# Designing a nanobody against a DUF7700 protein

The target is a DUF7700 domain-containing protein from Gammaproteobacteria.

Target sequence: MVTRRFNPPDLTNAIRQSLGSYELALVYRYITNDKGPTVHLFGPVSGEICEIIRFDCFENEPHFHLGISYLDKPIVNIESSEPLSWVLNELEEHLPNYLERSNANNELPEDWRSVVRQATQSFKAKAASWQ

Starting nanobody, numbered sequentially along its chain: DVQLVESGGGLVQPGGSLRLSCVASGFTISNWFMGWVRQAPGKGLEWVSEIGTRGNTNYADSVKGRFAISRDNAKNTLYLQMNRLKPEDTAVYYCARGEPGDDYVFYAGQGTQVTVSS

Predicted complex (target, then binder):
Amino acid sequence: MVTRRFNPPDLTNAIRQSLGSYELALVYRYITNDKGPTVHLFGPVSGEICEIIRFDCFENEPHFHLGISYLDKPIVNIESSEPLSWVLNELEEHLPNYLERSNANNELPEDWRSVVRQATQSFKAKAASWQ
Amino acid sequence: DVQLVESGGGLVQPGGSLRLSCVASGFTISNWFMGWVRQAPGKGLEWVSEIGTRGNTNYADSVKGRFAISRDNAKNTLYLQMNRLKPEDTAVYYCARGEPGDDYVFYAGQGTQVTVSS
Repeated sequence: MVTRRFNPPDLTNAIRQSLGSYELALVYRYITNDKGPTVHLFGPVSGEICEIIRFDCFENEPHFHLGISYLDKPIVNIESSEPLSWVLNELEEHLPNYLERSNANNELPEDWRSVVRQATQSFKAKAASWQ
Repeated sequence: DVQLVESGGGLVQPGGSLRLSCVASGFTISNWFMGWVRQAPGKGLEWVSEIGTRGNTNYADSVKGRFAISRDNAKNTLYLQMNRLKPEDTAVYYCARGEPGDDYVFYAGQGTQVTVSS
């Protein structure tokens, strides 16, 4: 019998940035076989707040999930040798595309690019303290 | 529909070997982290082994050097070769899709019983 479950990640030590009805978060995570910074996007999907996208910038297997809490899509490998930097740039340049690929409405505020750039600068500074 | 079907368990003497199989349908295993977990009588689930999408493998300390995870992408099948089996390896073994210890890891099927006894 196959059972699918989703539990929210532990964000106790995350830094967060509100982005209209969305929230970006950065946290360093340890899992059984990997570790590293992870970036999370939360927001409304069909009237419910859920985790939409997760970027696992892990040391061994960097990858990301689209529609992580409500779609059954395979992971996408991050091929960059600098996974976190790559992810932050993808958010600055292409966040609406990631929402579309996650079957989420684009409800981003008009100034989303400037808010995301503030978030990514904050995230870069925090991540530097981890190494 | 996503299905994972485990097989290859059985009764074996200490020091023996078994090869477990997990046939997947409804998805392509090479696109997912795949692994094995086990549940000994009266205990919780224990992570055993994982193979990543790039083919790198990882093992719990208790099985490292004795067990080998592999996959055959053409058959959409995951394997666990278990050598030098010990009584403490007695458990139901489940094929799993997803990262062990992550908040969305799944368990498949009914599992396959491995019993290591004299």

All structures and binding outcomes here are computed predictions, and none has been measured.

## Design 1

We begin with Asn56→Gly/Tyr104→Leu in the nanobody. Asn56 hydrogen-bonds to target Glu61, while Tyr104 grazes target Arg5 and Phe6. Is this variant predicted to bind less well than the start?

Result: Yes, less well, so we keep the start. Leu104 rests against target Phe6, but Gly56 hardly reaches Glu61. The lost hydrogen bond may be the cost, though the swaps are not tested separately.

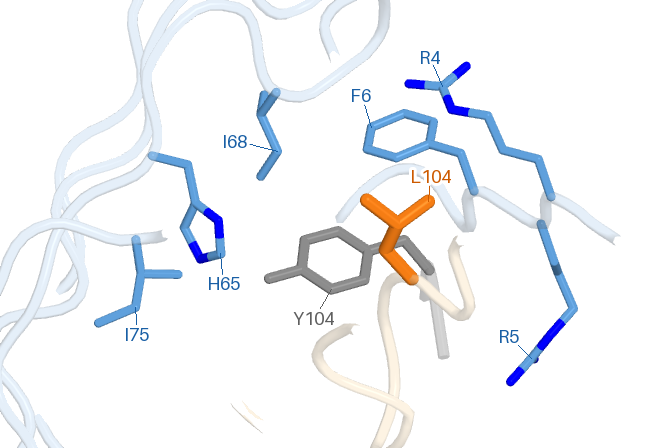
Tyr104→Leu near target Arg4, Arg5 and Phe6, with the old side chain gray, the new one orange and target residues blue. Each close-up shows one of several predicted models, with close polar atoms joined by dashes; some don't hold up in repeat predictions, and the text doesn't count them.

## Design 2

Binder Asp103 lightly brushes the target from Phe6 to Pro9. Suppose we claim that Asp103→His would impair predicted recognition. True?

Result: Not true; predicted recognition stays about steady, and the swap is not kept. His103 lies against target Asn7 and bonds to it through the backbone, contacts that apparently add little.

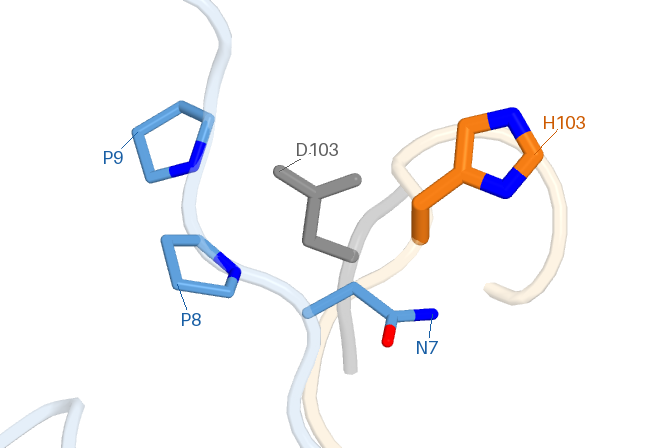
Asp103→His beside target Asn7, Pro8 and Pro9.

## Design 3

Binder Asn56 bonds to target Glu61, and binder Phe106 skims target Thr3, Arg4 and Arg5. With Asn56→His/Phe106→Met as the only difference, would predicted binding remain the same?

Result: Yes, about the same, and we stay with the start. His56 preserves the Glu61 bond and also bonds to the backbone of target Asn60, while Met106 remains peripheral. Both seem to be adequate substitutes.

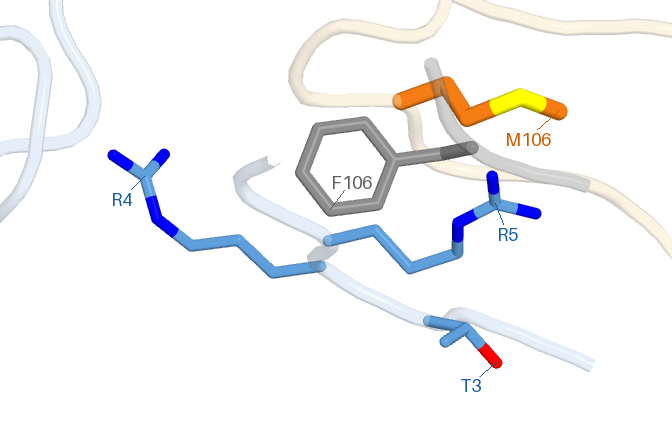
Phe106→Met beside target Thr3, Arg4 and Arg5.

## Design 4

Now take Asn56→Tyr alone, again replacing a hydrogen-bond partner of target Glu61. Should we expect the target to be bound less tightly?

Result: Yes, less tightly, and the start stands. The variant has no reliably modelled pose, so contacts cannot explain the loss. Tyrosine may simply be too large for this spot.

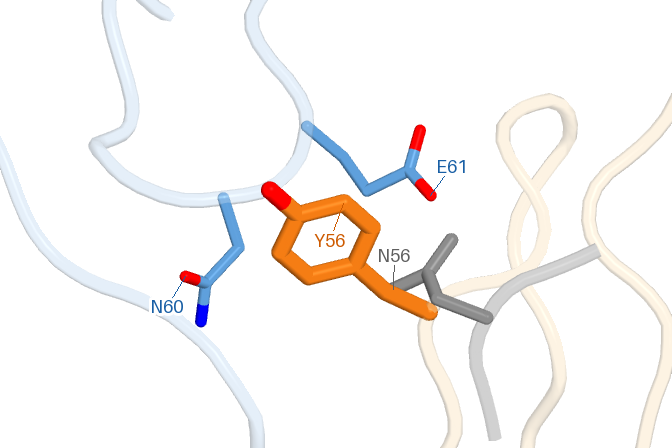
Asn56→Tyr near target Asn60 and Glu61.

## Design 5

Binder Arg54 forms salt bridges with target Glu61 and Glu79, lies against Asn77 and bonds to the Ile78 backbone. Binder Phe106 only grazes target Thr3 to Arg5. Is Arg54→Gly/Phe106→Tyr predicted to bind less well?

Result: Yes, less well, and neither swap is kept. The pose is uncertain. Removing a positive side chain from between acidic residues is a plausible cause, though it is not isolated here.

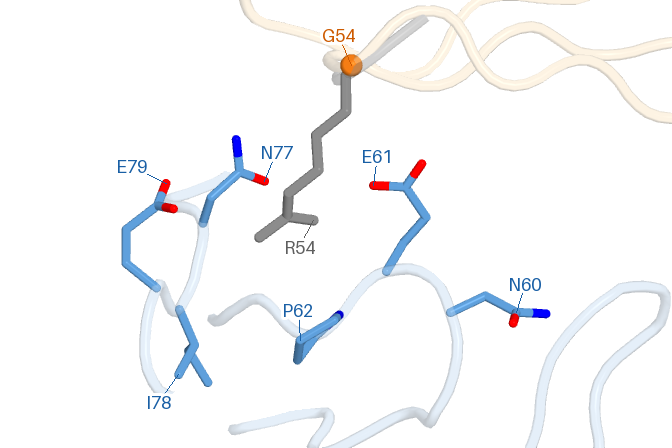
Arg54→Gly among target Glu61, Asn77, Ile78 and Glu79.

## Design 6

Binder Asn31 scarcely meets target Pro74 and Ile75, and binder Phe106 sits loosely by target Thr3 to Arg5. Asn31→Asp/Phe106→Tyr would impair predicted recognition: true?

Result: Not true; predicted recognition improves, making this the best design so far. Asp31 settles against Pro74, and the Tyr106 backbone hydrogen-bonds to the backbones of target Arg4 and Arg5. A closer fit may explain the gain, but neither swap can claim it alone.

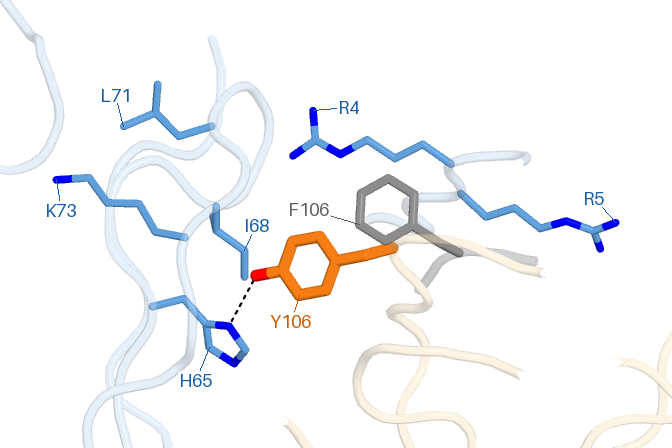
Phe106→Tyr near target Arg4 and Arg5, with the old binder laid onto the new pose.

## Design 7

Binder Gly52 has no lasting contact with the target. If Gly52→Arg were the only difference from the best design so far, would predicted binding remain the same?

Result: No, it would increase, and we carry Arg52 forward. It bonds to the backbone of target Thr32, lies against Asp34 and Glu61, and forms a salt bridge with Asp34. A long, positive side chain probably suits this acidic gap well enough to outweigh binder Asn56 losing its bond to Glu61.

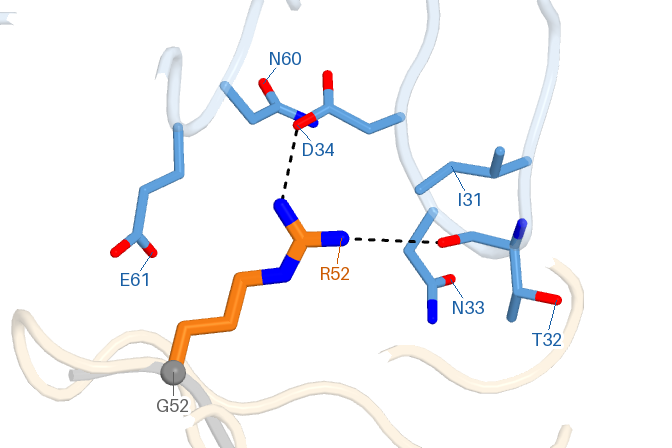
Gly52→Arg among target Thr32, Asp34 and Glu61.

## Design 8

Binder Trp32 covers target Asp72, Lys73 and Pro74, while binder Phe33 presses against target Glu61, His63 and Ile75. Will modelled binding be less tight after Trp32→Ile/Phe33→Asn?

Result: Yes, far less tight, so both swaps are dropped. No dependable pose emerges. The neighbouring rings probably supply a broad packing surface that these smaller side chains cannot match.

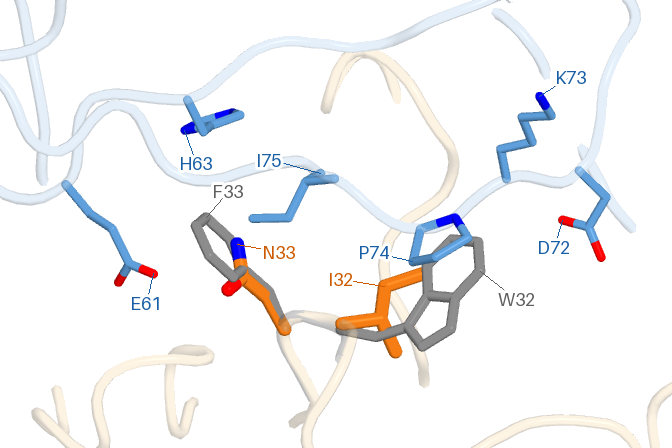
Trp32→Ile/Phe33→Asn laid onto the earlier design's pose, near target His63, Asp72, Pro74 and Ile75.

## Design 9

Binder Asp103 now shares a backbone bond with target Asn7 and a salt bridge with the target's Arg54. Binder Tyr106 lies along target Val2 to Arg4 and bonds to Asp72. Is Asp103→Phe/Tyr106→Glu predicted to bind less well?

Result: Yes, less well, and we keep design 7. Phe103 merely brushes target Phe6, and Glu106 puts a negative charge near target Asp72. Repulsion and lost packing may both contribute.

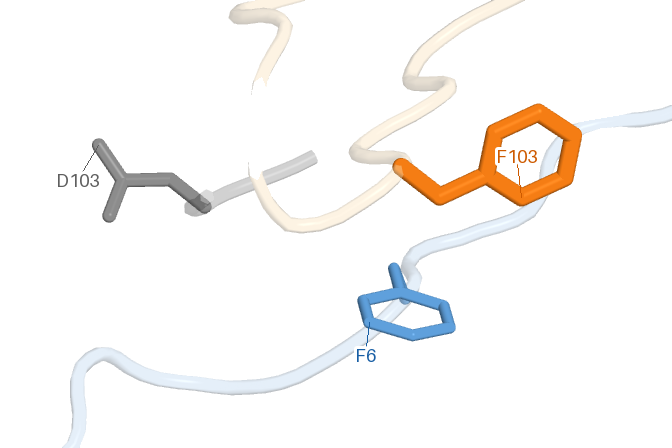
Asp103→Phe near target Phe6, with the old binder laid onto the new pose.

## Design 10

Binder Trp32 rests on target Asp72, Lys73 and Pro74, whereas binder Asn56 now lacks a steady partner. Is it true that Trp32→Tyr/Asn56→Ser would impair predicted recognition?

Result: Not true; predicted recognition improves, and both swaps stay. Tyr32 retains the packing and adds a hydrogen bond to the Asp72 backbone, while Ser56 just reaches target Glu61. A ring that also bonds plausibly helps, though serine's share is unknown.

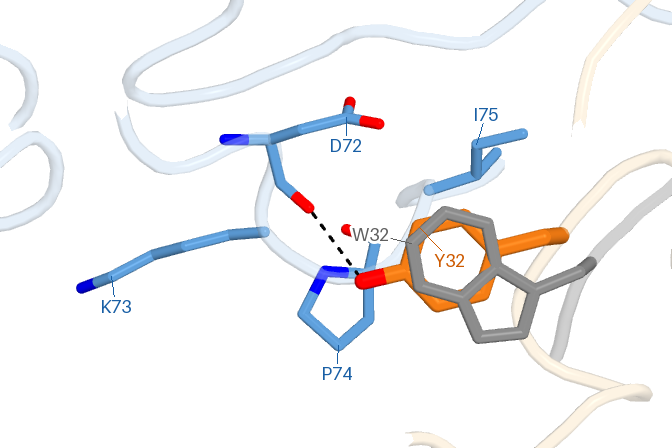
Trp32→Tyr beside target Asp72, Lys73 and Pro74.

## Design 11

Binder Asn58 leans on target Asn33. Binder Asp103 now lies along target Asn7 to Pro9, bonds to target Asp10 and Arg54, and forms a salt bridge with target Arg29. With Asn58→His/Asp103→Gly, would predicted binding remain the same?

Result: No, it would increase, and this becomes the best design so far. His58 adds a hydrogen bond to Asn33, and binder Arg54 gains bonds to the backbones of target Pro62 and Ile78. Yet Gly103 has no stable contact, and binder Arg52 loses its salt bridge. Perhaps glycine lets the loop settle, or the histidine bond outweighs the losses; the contacts do not decide.

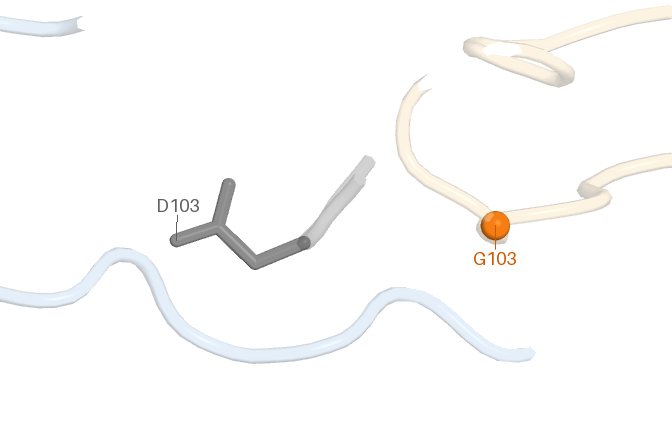
Asp103→Gly, with no target residue close enough to be drawn.

## Design 12

Binder Arg54 lies against target Glu61 and Asn77 and bonds to the Pro62 and Ile78 backbones. Binder His58 bonds to target Asn33. Should we expect less tight binding after Arg54→Gly/His58→Phe?

Result: Yes, far less tight, so we discard the pair. Gly54 hardly touches Glu61, and Phe58 meets Asn33 without a hydrogen bond. Losing polar contacts at either position, or both, is the likely cause.

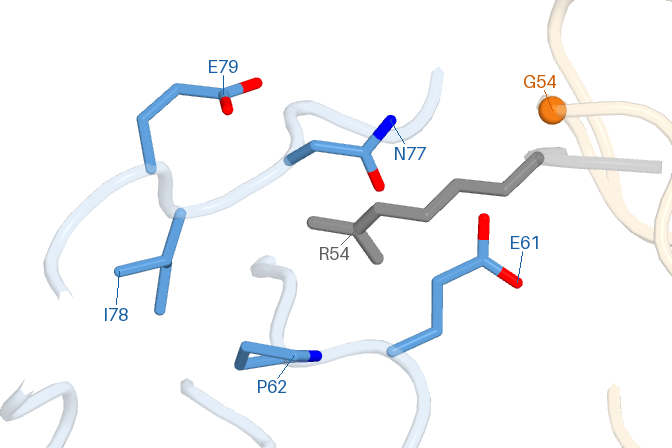
Arg54→Gly among target Glu61, Pro62, Asn77 and Ile78.

## Design 13

Binder Phe33 sits against target His63 and Ile75, while binder Glu99 lies near the similarly charged target Asp56. Is Phe33→Leu/Glu99→Tyr predicted to bind less well than the best design so far?

Result: Yes, far less well, and neither swap is kept. The binder cannot be placed with confidence. Any relief from repulsion may be outweighed by losing the ring at 33 or crowding position 99.

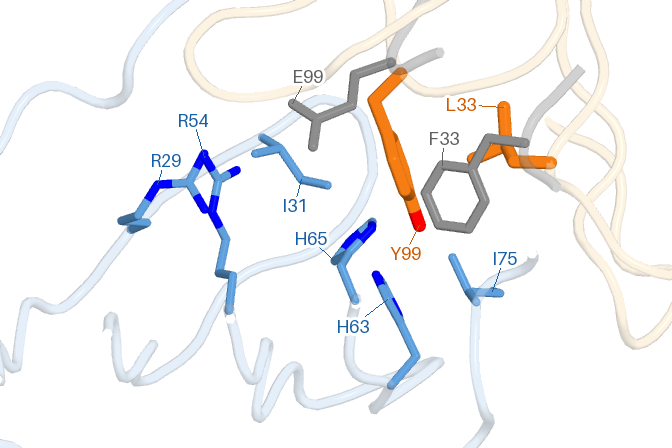
Phe33→Leu/Glu99→Tyr near target Ile31, His63, His65 and Ile75.

## Design 14

Binder Arg52 and Arg54 both touch target Glu61. The former bonds to the target backbone at Thr32, the latter at Pro62 and Ile78. Arg52→Tyr/Arg54→His would impair predicted recognition: true?

Result: True; predicted recognition is greatly impaired, so the arginines stay. Tyr52 still meets Glu61 and His54 bonds to target Asn77, but the arginines' backbone bonds vanish. Their reach and positive charge seem hard to replace.

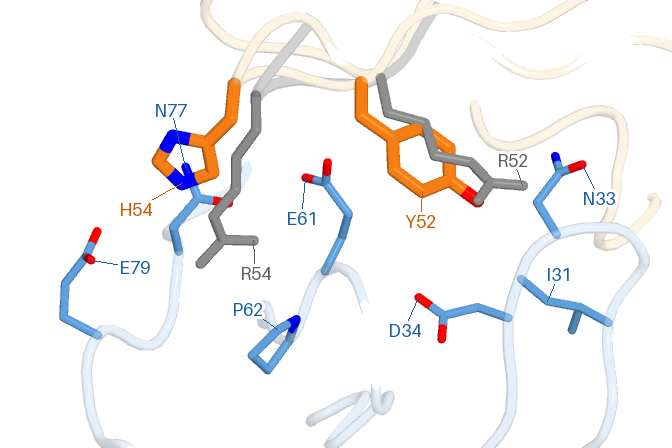
Arg52→Tyr/Arg54→His among target Asp34, Glu61, Pro62 and Asn77.

## Design 15

Binder His58 touches and bonds to target Asn33, while binder Gly101 has no regular partner. If we changed only His58→Asn/Gly101→Asp, would predicted binding remain the same?

Result: No, it would decrease, and we leave both swaps behind. Asn58 still bonds to Asn33, and Asp101 meets target Ile31 and bonds to the Thr32 backbone. These contacts do not explain the decline. It may arise elsewhere, as binder Trp47, Arg54 and Tyr107 each give up some contact.

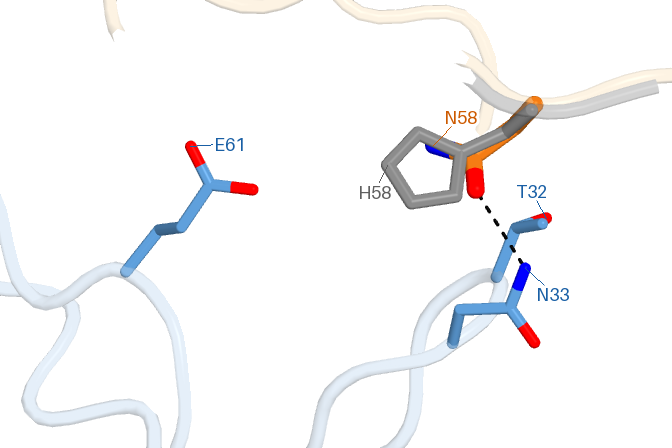
His58→Asn near target Thr32, Asn33 and Glu61.

## Design 16

Binder Tyr32 covers target Asp72 to Pro74 and bonds to the Asp72 backbone. Binder Phe33 rests on target His63 and Ile75. Will modelled binding be less tight after Tyr32→Ser/Phe33→Leu?

Result: Yes, far less tight, and the rings stay. There is no trustworthy pose to inspect, but as in design 8, shrinking this aromatic pair probably removes important packing.

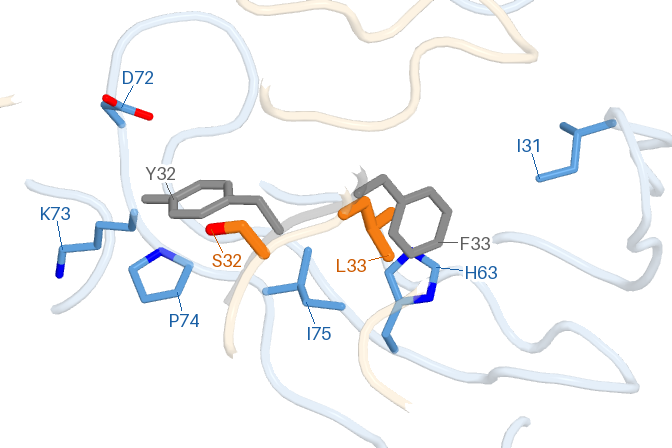
Tyr32→Ser/Phe33→Leu near target His63, Asp72, Pro74 and Ile75.

## What does this target want?

The overall best is design 11, predicted to bind far better than the start, with a confidently modelled interface. It carries Asn31→Asp/Trp32→Tyr/Gly52→Arg/Asn56→Ser/Asn58→His/Asp103→Gly/Phe106→Tyr.

Final sequence: DVQLVESGGGLVQPGGSLRLSCVASGFTISDYFMGWVRQAPGKGLEWVSEIRTRGSTHYADSVKGRFAISRDNAKNTLYLQMNRLKPEDTAVYYCARGEPGDGYVYYAGQGTQVTVSS

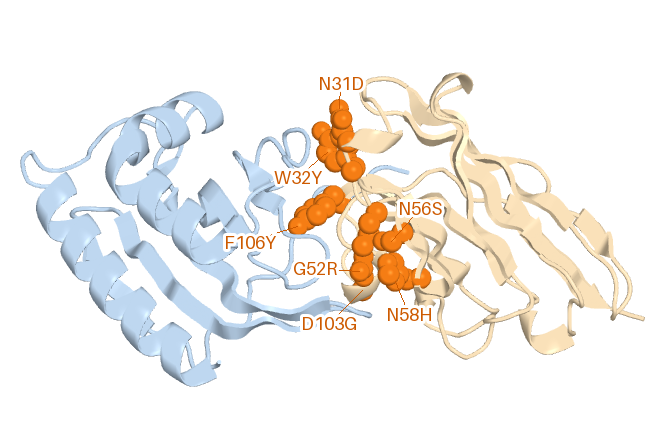
The whole final complex, with the target pale blue, the binder pale orange and side chains that differ from the start as orange spheres.

The predictions favor aromatic rings at binder positions 32 and 33, covering target His63 and the loop from Asp72 to Ile75. They also favor arginines at binder 52 and 54, which lie against target Glu61 and reach the target backbone. Of the retained swaps, only Gly52→Arg shows its benefit in isolation.

Around this core, the favored binder has small, polar Ser56 bonding to target Glu61 in the final model, and His58 bonding to target Asn33. Binder Arg97 and Asp102 form salt bridges with target Asp72 and Arg29 respectively, while binder Tyr106 and Tyr107 lie along the target's N-terminus. Binder position 103 can do without a side chain.

The predictions argue against tyrosine at binder 56 and, on the evidence of paired swaps, against an acid at 106 near target Asp72, shrinking the aromatic pair, or giving up the arginines at 52 and 54.